The target was thiamine-phosphate synthase from Campylobacterales.

Target sequence: MKKYLITDPNYYTNNELTFKQTLSNAFENHKVDFACFRDKQSNNFEALAKTFIETCHEKNIKNTFLNSDFFLAQKLGFYGVHLTSIQFEDIKKAKELNLKIIISCHNIKDIETAKKYRADYITYSPIFNTPNKGKAKGIKDLELVLNSFKDMKIIALGGIINENHVSKIEKTKAYGFASIRYFI

Starting minibinder: MDFSGDTPEQKAVRYFYVDIYRAKEQELIAKVAANPSGREVEALISDWRFYLRLSNALAPDADL

Predicted starting complex, target first:
């Protein structure tokens, strides 16, 4: 099962030195397969994105994703872009930039659209309880989705914060799981 | 673009800003095809990025 680390400034900060230390420690403590720079708040977002990809390369993390900004992802040499649920129409443009595509999906219609536009991976969320994100889907819903879309690389996301949650995902056919807090 | 727990008002505001960022993206694509100056390209990207980040702030993604 693949492990997908996602950053957030509330856990990784927006100070470049502290950000680098926190990210490096996460890579040392976990076998991370995919890593995403995500920061919706900080004014120094571009500088942090540069620090992120440099740190990933120092730790031999090659499957690097930038959240949302496919022009900056191409400019900085990211492996791909993790598009948000408002960006299904941007899949084609990001593919034209030779980026690998992860897109956030929240229901069956989203997954069908991601398949139509040939995204490389999807996230399916929220699996467990996540504040202000509506009702958790649970493991049984995830299993139904995995069985209905066997040809898709589906990454479980939302409320995955401890080994008990990870253990439940591991018992499914999910391609991997994504988390912010699990890696801190 | 529909999220669990959306109010009609939250959805309307989100679609309004999404429409703006998409219009800016189409303008950028068209201008790049017309071979603009580097300064002009940077200004278009900055404007596009601003509205993209606003749109994403109004589109709740799963945290954690």
């Amino acid at each position: 099962m693949k492990k997908y680390l996602i950053t957030d400034p509330n856990y990784y900060t927006n100070n470049e030195l502290t950000f680098k230390q926190t990210l490096s420690n996460a890579f040392e403590n976990h076998k991370v397969d995919f890593a995403c720079f995500r920061d919706k708040q900080s004014n120094n977002f571009e500088a942090l994105a540069k620090t992120f990809i440099e740190t990933c390369h120092e730790k031999n993390i090659k499957n690097t994703f930038l959240n949302s900004d496919f022009f900056l992802a191409q400019k900085l040499g990211f492996y791909g872009v993790h598009l948000t649920s408002i960006q299904f129409e941007d899949i084609k443009k990001a593919k034209e930039l030779n980026l690998k595509i992860i897109i956030s999906c929240h229901n069956i219609k989203d997954i069908e659209t991601a398949k139509k536009y040939r995204a490389d991976y999807i996230t399916y969320s929220p699996i467990f309880n996540t504040p202000n994100k509506g009702k958790a889907k649970g493991i049984k819903d995830l299993e139904l989705v995995l069985n209905s879309f066997k040809d898709m690389k589906i990454i479980a996301l939302g409320g995955i914060i401890n080994e008990n949650h990870v253990s439940k995902i591991e018992k499914t056919k999910a391609y991997g799981f994504a988390s912010i807090r699990y890696f801190i | 673009m529909d999220f669990s727990g959306d109010t009609p008002e939250q959805k309307a505001v989100r679609y309004f800003y999404v429409d703006i960022y998409r219009a800016k993206e189409q303008e950028l694509i068209a201008k790049v095809a017309a071979n603009p100056s580097g300064r002009e390209v940077e200004a278009l990207i900055s404007d596009w990025r601003f509205y993209l980040r606003l749109s994403n702030a109004l589109a709740p993604d799963a945290d954690l």

Every structure and binding outcome here was predicted by computation, and none was measured.

## Round 1: P36→T/A62→S

With the binder edits P36→T/A62→S, predicted binding was improved. Loop position 36 had no steady target contact before or after. In the binder's C-terminal loop, A62 had only grazed the target, whereas S62 hydrogen-bonded to target H106. Binder E25 also gained a salt bridge with target K93. The new hydroxyl plausibly suited the polar histidine, but neither edit was tested alone. Both entered the baseline, the best design so far.

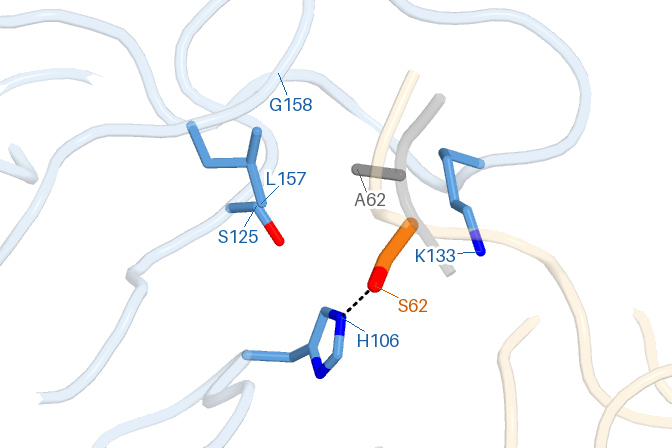
Binder edit A62→S, with the old side chain gray, the new one orange, and target H106, S125, K133, L157 and G158 blue. Throughout, dashed lines are the polar contacts of just the one model drawn; some don't hold up in repeat predictions, and the text doesn't count them.

## Round 2: R53→K

R53→K, in helix 2, was predicted to be harmful. Arginine had hydrogen-bonded to the backbone of target D39 and S42 and rested against target F45, while lysine merely brushed F45. Salt bridges from binder E25 and R49 to target K93 and E46, respectively, also disappeared. Keeping the positive charge did not preserve the contacts, and R53 stayed.

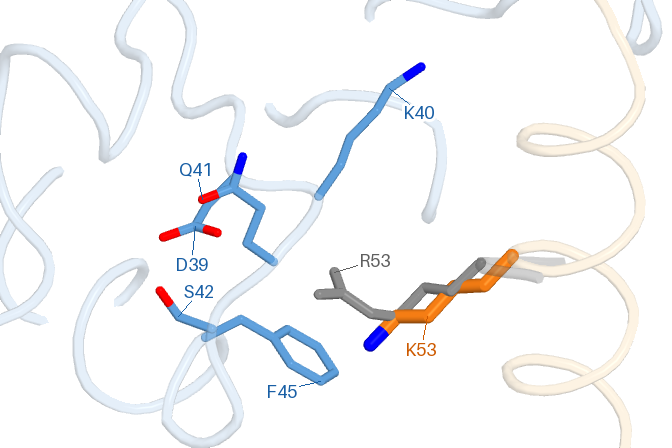
R53→K beside target D39, K40, Q41, S42 and F45.

## Round 3: N35→S

N35→S made predicted binding stronger. Neither loop residue engaged the target steadily, so local contacts did not explain the gain, but the binder shifted. Its R22, in helix 1, settled against target I86 and Q87 and formed a salt bridge with target D90. Binder M1, F3 and Y21 gave up contacts at target S85 and I86. The edit joined the baseline.

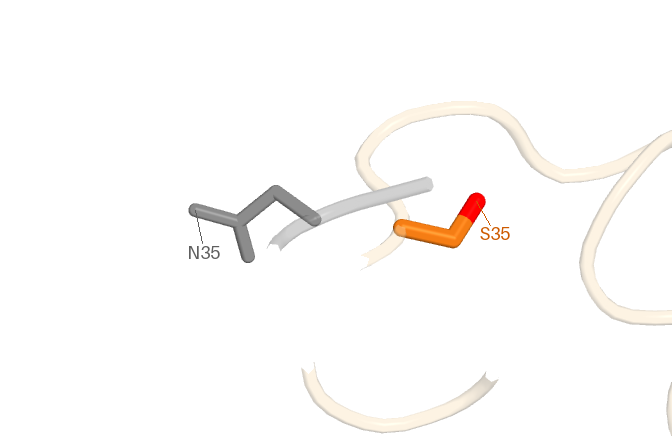
N35→S, with the old binder laid onto the new pose and no target residue close enough to draw.

## Round 4: R53→Q

R53→Q was predicted to be neutral and was not kept. Glutamine lost arginine's contacts with target S42 and F45, while binder N56 gained a hydrogen bond to target S68. The arginine's contacts therefore seemed dispensable in this baseline.

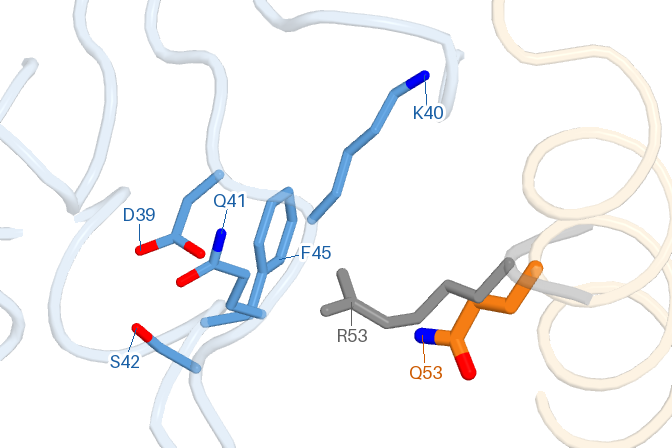
R53→Q with target D39, K40, Q41, S42 and F45.

## Round 5: D2→N

After D2→N, predicted binding was essentially unchanged. Both versions of this N-terminal loop residue only skimmed target N132, suggesting that the charge mattered little there. The baseline retained D2.

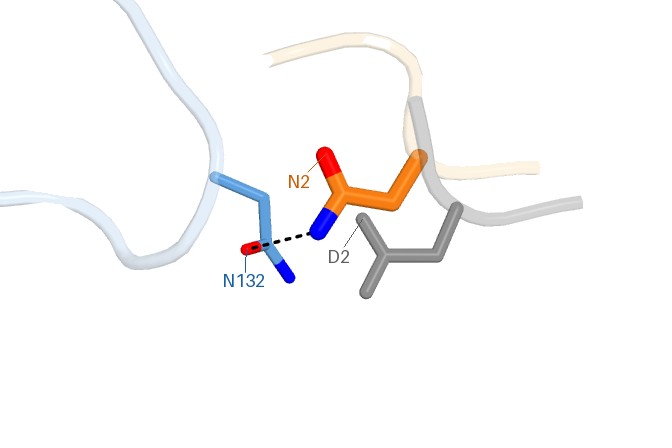
D2→N near target N132.

## Round 6: D61→E

D61→E was predicted to be beneficial. In the C-terminal loop, D61 had made only glancing contacts, whereas the backbone of E61 hydrogen-bonded to target H106. Neighboring binder S62 gained packing and backbone hydrogen bonds with target S85, although binder N56 lost its packing against target T84. With the charge conserved, the extra methylene may have let the loop settle more favorably. The edit was carried forward.

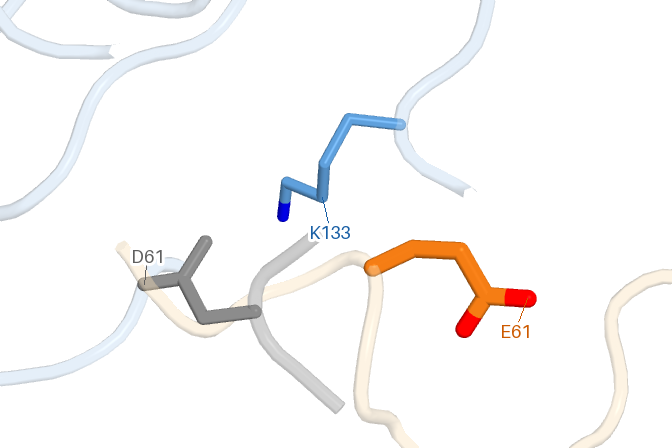
D61→E near target K133, with the old binder laid onto the new pose.

## Round 7: R53→V

R53→V left predicted binding about the same. By now arginine only brushed target D39 to S42 and F45, and the short, nonpolar valine made no steady contact. There was apparently little left to lose, and the baseline stood.

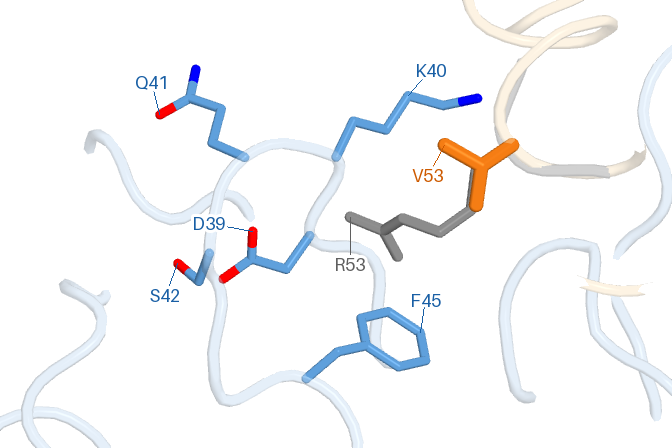
R53→V with target D39, K40, Q41, S42 and F45.

## Round 8: V18→L/S62→A

With V18→L/S62→A, predicted binding was reduced. In helix 1, leucine lay against target I86 as valine had. In the loop, A62 lost serine's hold on target S85 and I86, and binder E61 lost its backbone hydrogen bond to target H106, though binder D63 gained a bond to that histidine. This round could not separate the edits, and both were dropped.

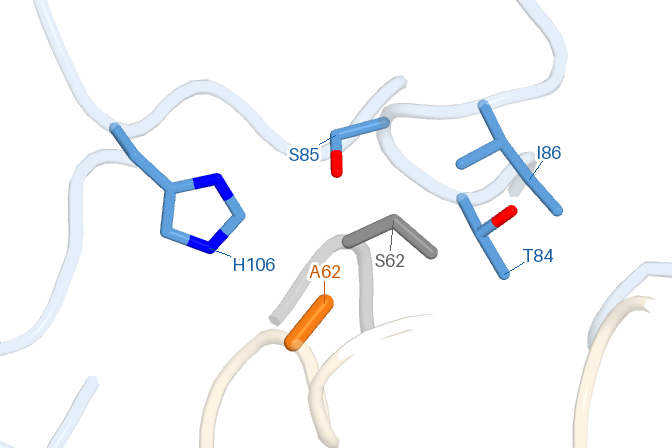
S62→A with target T84, S85, I86 and H106.

## Round 9: N56→T

N56→T, in helix 2, was predicted to be harmless. Asparagine had hydrogen-bonded to target T84, while the shorter threonine only grazed it and target K40, S68 and I86. That bond seemed to contribute little. N56 remained in the baseline.

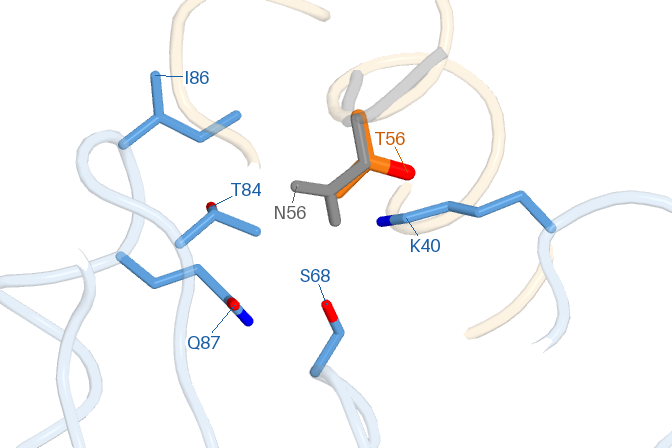
N56→T among target K40, S68, T84, I86 and Q87.

## Round 10: I45→L/S55→F

The helix 2 edits I45→L/S55→F made predicted binding much weaker. Binder position 45 still met target F71, and F55 pressed against target I86, which serine had hardly reached. The binder shifted, and its R22 lost packing against target I86 and Q87. The bulky ring may have crowded this area, but the leucine could also have contributed. Neither edit was kept.

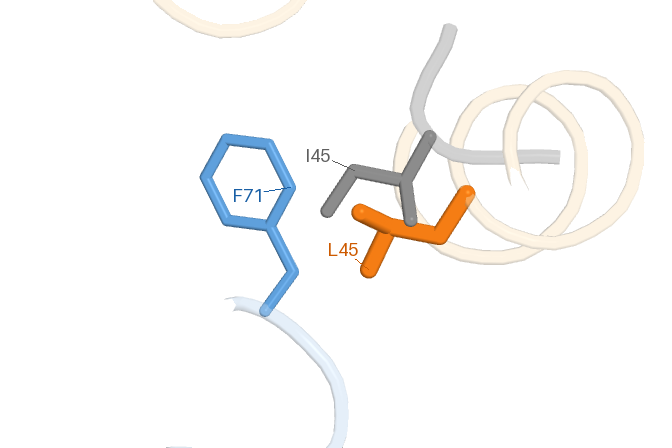
I45→L beside target F71.

## Round 11: S62→L

S62→L was predicted to be neutral. Leucine retained the backbone-to-backbone hydrogen bond with target S85 and the packing against target S85 and I86, while binder D63 rearranged its contacts. Main-chain bonding needs no hydroxyl, which probably explained the tolerance. The baseline kept serine.

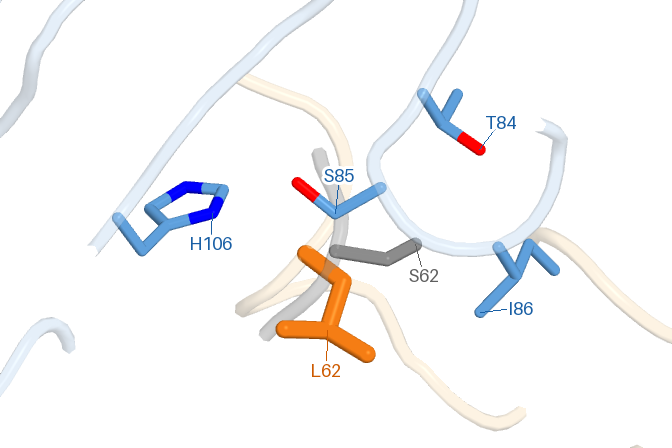
S62→L with target T84, S85, I86 and H106.

## Round 12: V18→L

On its own, V18→L was predicted to be deleterious and was discarded. Contact with target I86 persisted, but binder S4 left target N132, and binder E61 and S62 lost backbone hydrogen bonds to target H106 and S85, respectively. The longer side chain may have disturbed how the loop sat around target I86. This edit could have accounted for the outcome of round 8.

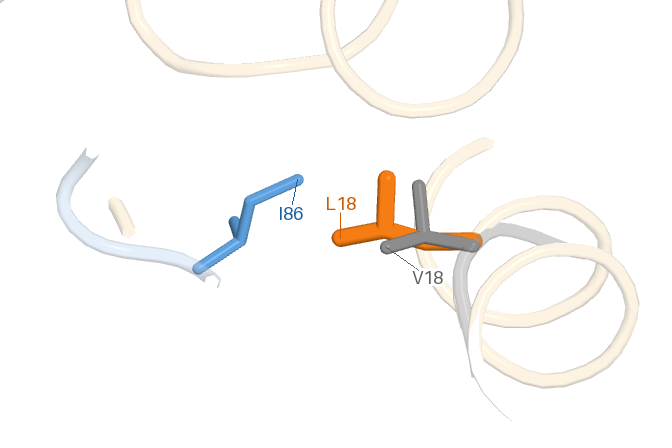
V18→L beside target I86.

## Round 13: S62→A

With S62→A alone, predicted binding was effectively unchanged. Alanine preserved the backbone bonds to target S85 and the packing against target S85 and I86. This pointed again to V18→L as the liability in round 8 and suggested that the hydroxyl was unnecessary in this baseline. The edit was not adopted.

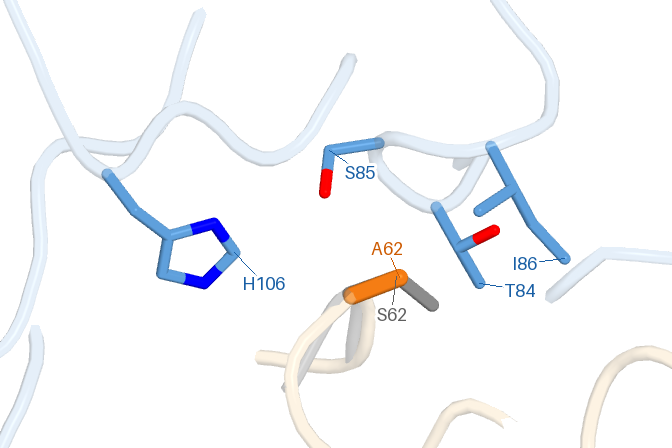
S62→A beside target T84, S85, I86 and H106.

## Round 14: V18→A/E61→A

V18→A/E61→A was predicted to be very harmful. The small A18 no longer reached target I86. The backbone of binder position 61 bonded to target K133 instead of H106, and binder S62 lost its grip on target S85. Lost hydrophobic packing, a displaced loop or both might have been responsible, since neither edit was isolated. The baseline stood.

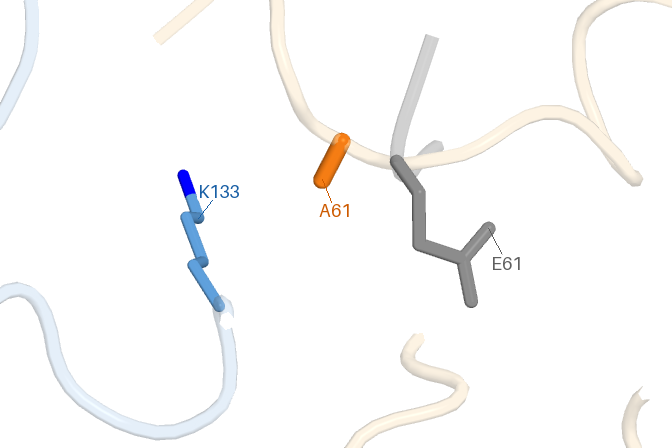
E61→A near target K133, with the old binder laid onto the new pose.

## Round 15: R49→E/L52→V

After R49→E/L52→V in helix 2, predicted binding was greatly reduced. Binder R49 had formed a salt bridge with target D69, and binder L52 had rested against target S68 and D69. The variant could not be placed reliably, so its contacts were unknown. Glutamate might have repelled the aspartate, and valine might have left a gap. Both edits were dropped.

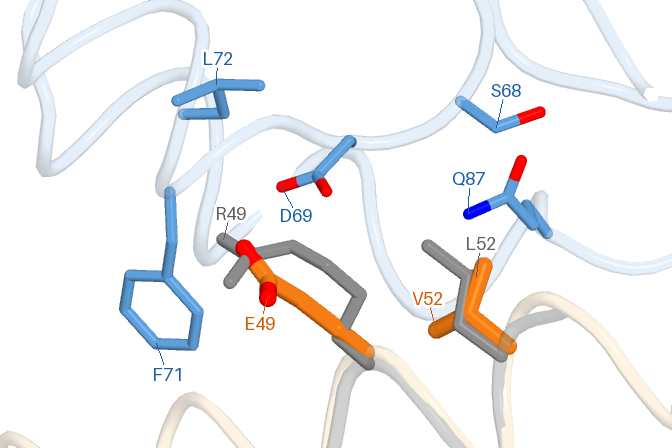
R49→E/L52→V, with the variant laid onto the earlier design's pose, beside target S68, D69, F71, L72 and Q87.

## Round 16: W48→H

W48→H, in helix 2, was predicted to be harmless. Tryptophan had covered target D69, F70 and F71, and histidine still met both phenylalanines. Binder R49 also gained a salt bridge with target E46. A smaller ring seemed sufficient, perhaps aided by that adjustment, but W48 stayed in the baseline.

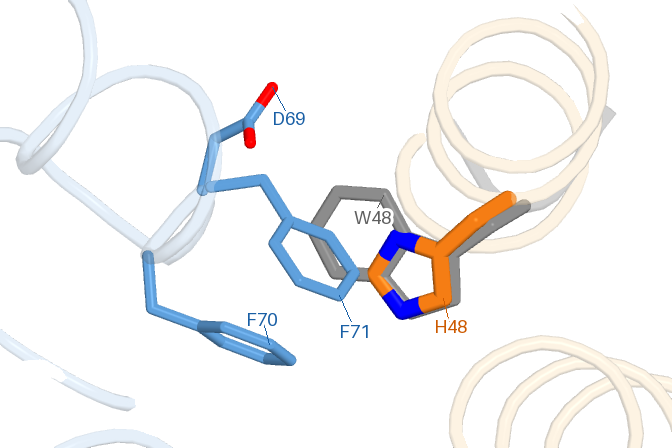
W48→H against target D69, F70 and F71.

## Round 17: I45→Y

I45→Y led to weaker predicted binding. Like isoleucine, tyrosine contacted target F71, but binder S4, V18 and E61 lost contacts with target N132, I86 and the backbone-mediated link to target H106, respectively, although E61 formed a different hydrogen bond to that histidine. The larger side chain may have nudged helix 2 and unsettled distant contacts. The edit was rejected.

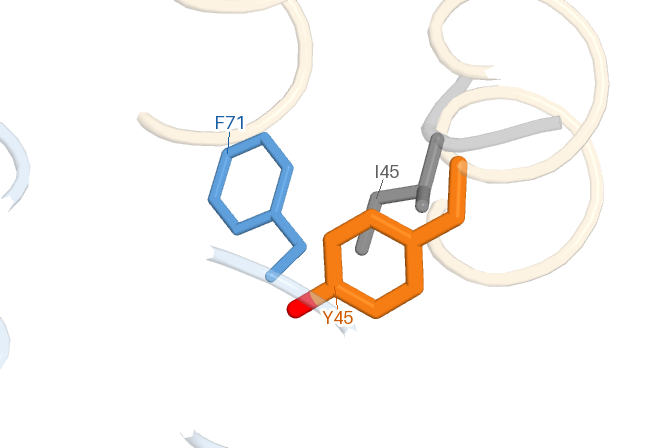
I45→Y beside target F71.

## What this target wants from a binder

The best design carried N35→S/P36→T/D61→E/A62→S, all in loops, and its predicted binding was much stronger than that of the starting design.

Final sequence: MDFSGDTPEQKAVRYFYVDIYRAKEQELIAKVAASTSGREVEALISDWRFYLRLSNALAPESDL

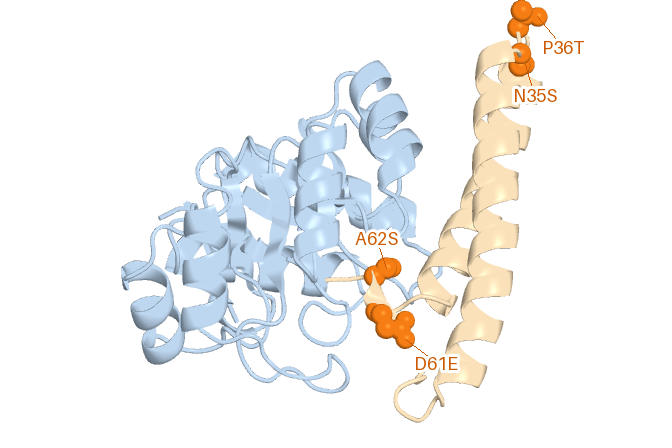
The final complex, with the target pale blue, the binder pale orange and the side chains that differ from the start as orange spheres.

The predictions favored hydrophobic side chains of matching size at two target patches. At target I86, binder position 18 did best as valine, alongside R22, which also paired with target D90. Around target F70 and F71, binder I29, V32, I45 and W48 supplied the packing, with isoleucine preferred at 45 and either tryptophan or histidine accepted at 48. Facing target D69, the predictions favored keeping the positive R49 and nonpolar L52, although these were tested only together.

They also favored a C-terminal loop whose backbone bonded to target S85, H106 and K133, with glutamate at binder position 61. Binder D63 paired with target R38 and K40, and binder L64 lay against target I6, R38 and L157, but neither was varied. Binder positions 2, 56 and 62 tolerated the late single edits tried, and position 53 accepted glutamine or valine.

The predictions argued against leucine at binder position 18, tyrosine at 45 and, in the earlier pose, lysine at 53. They most strongly disfavored the pairs I45→L/S55→F, V18→A/E61→A and R49→E/L52→V.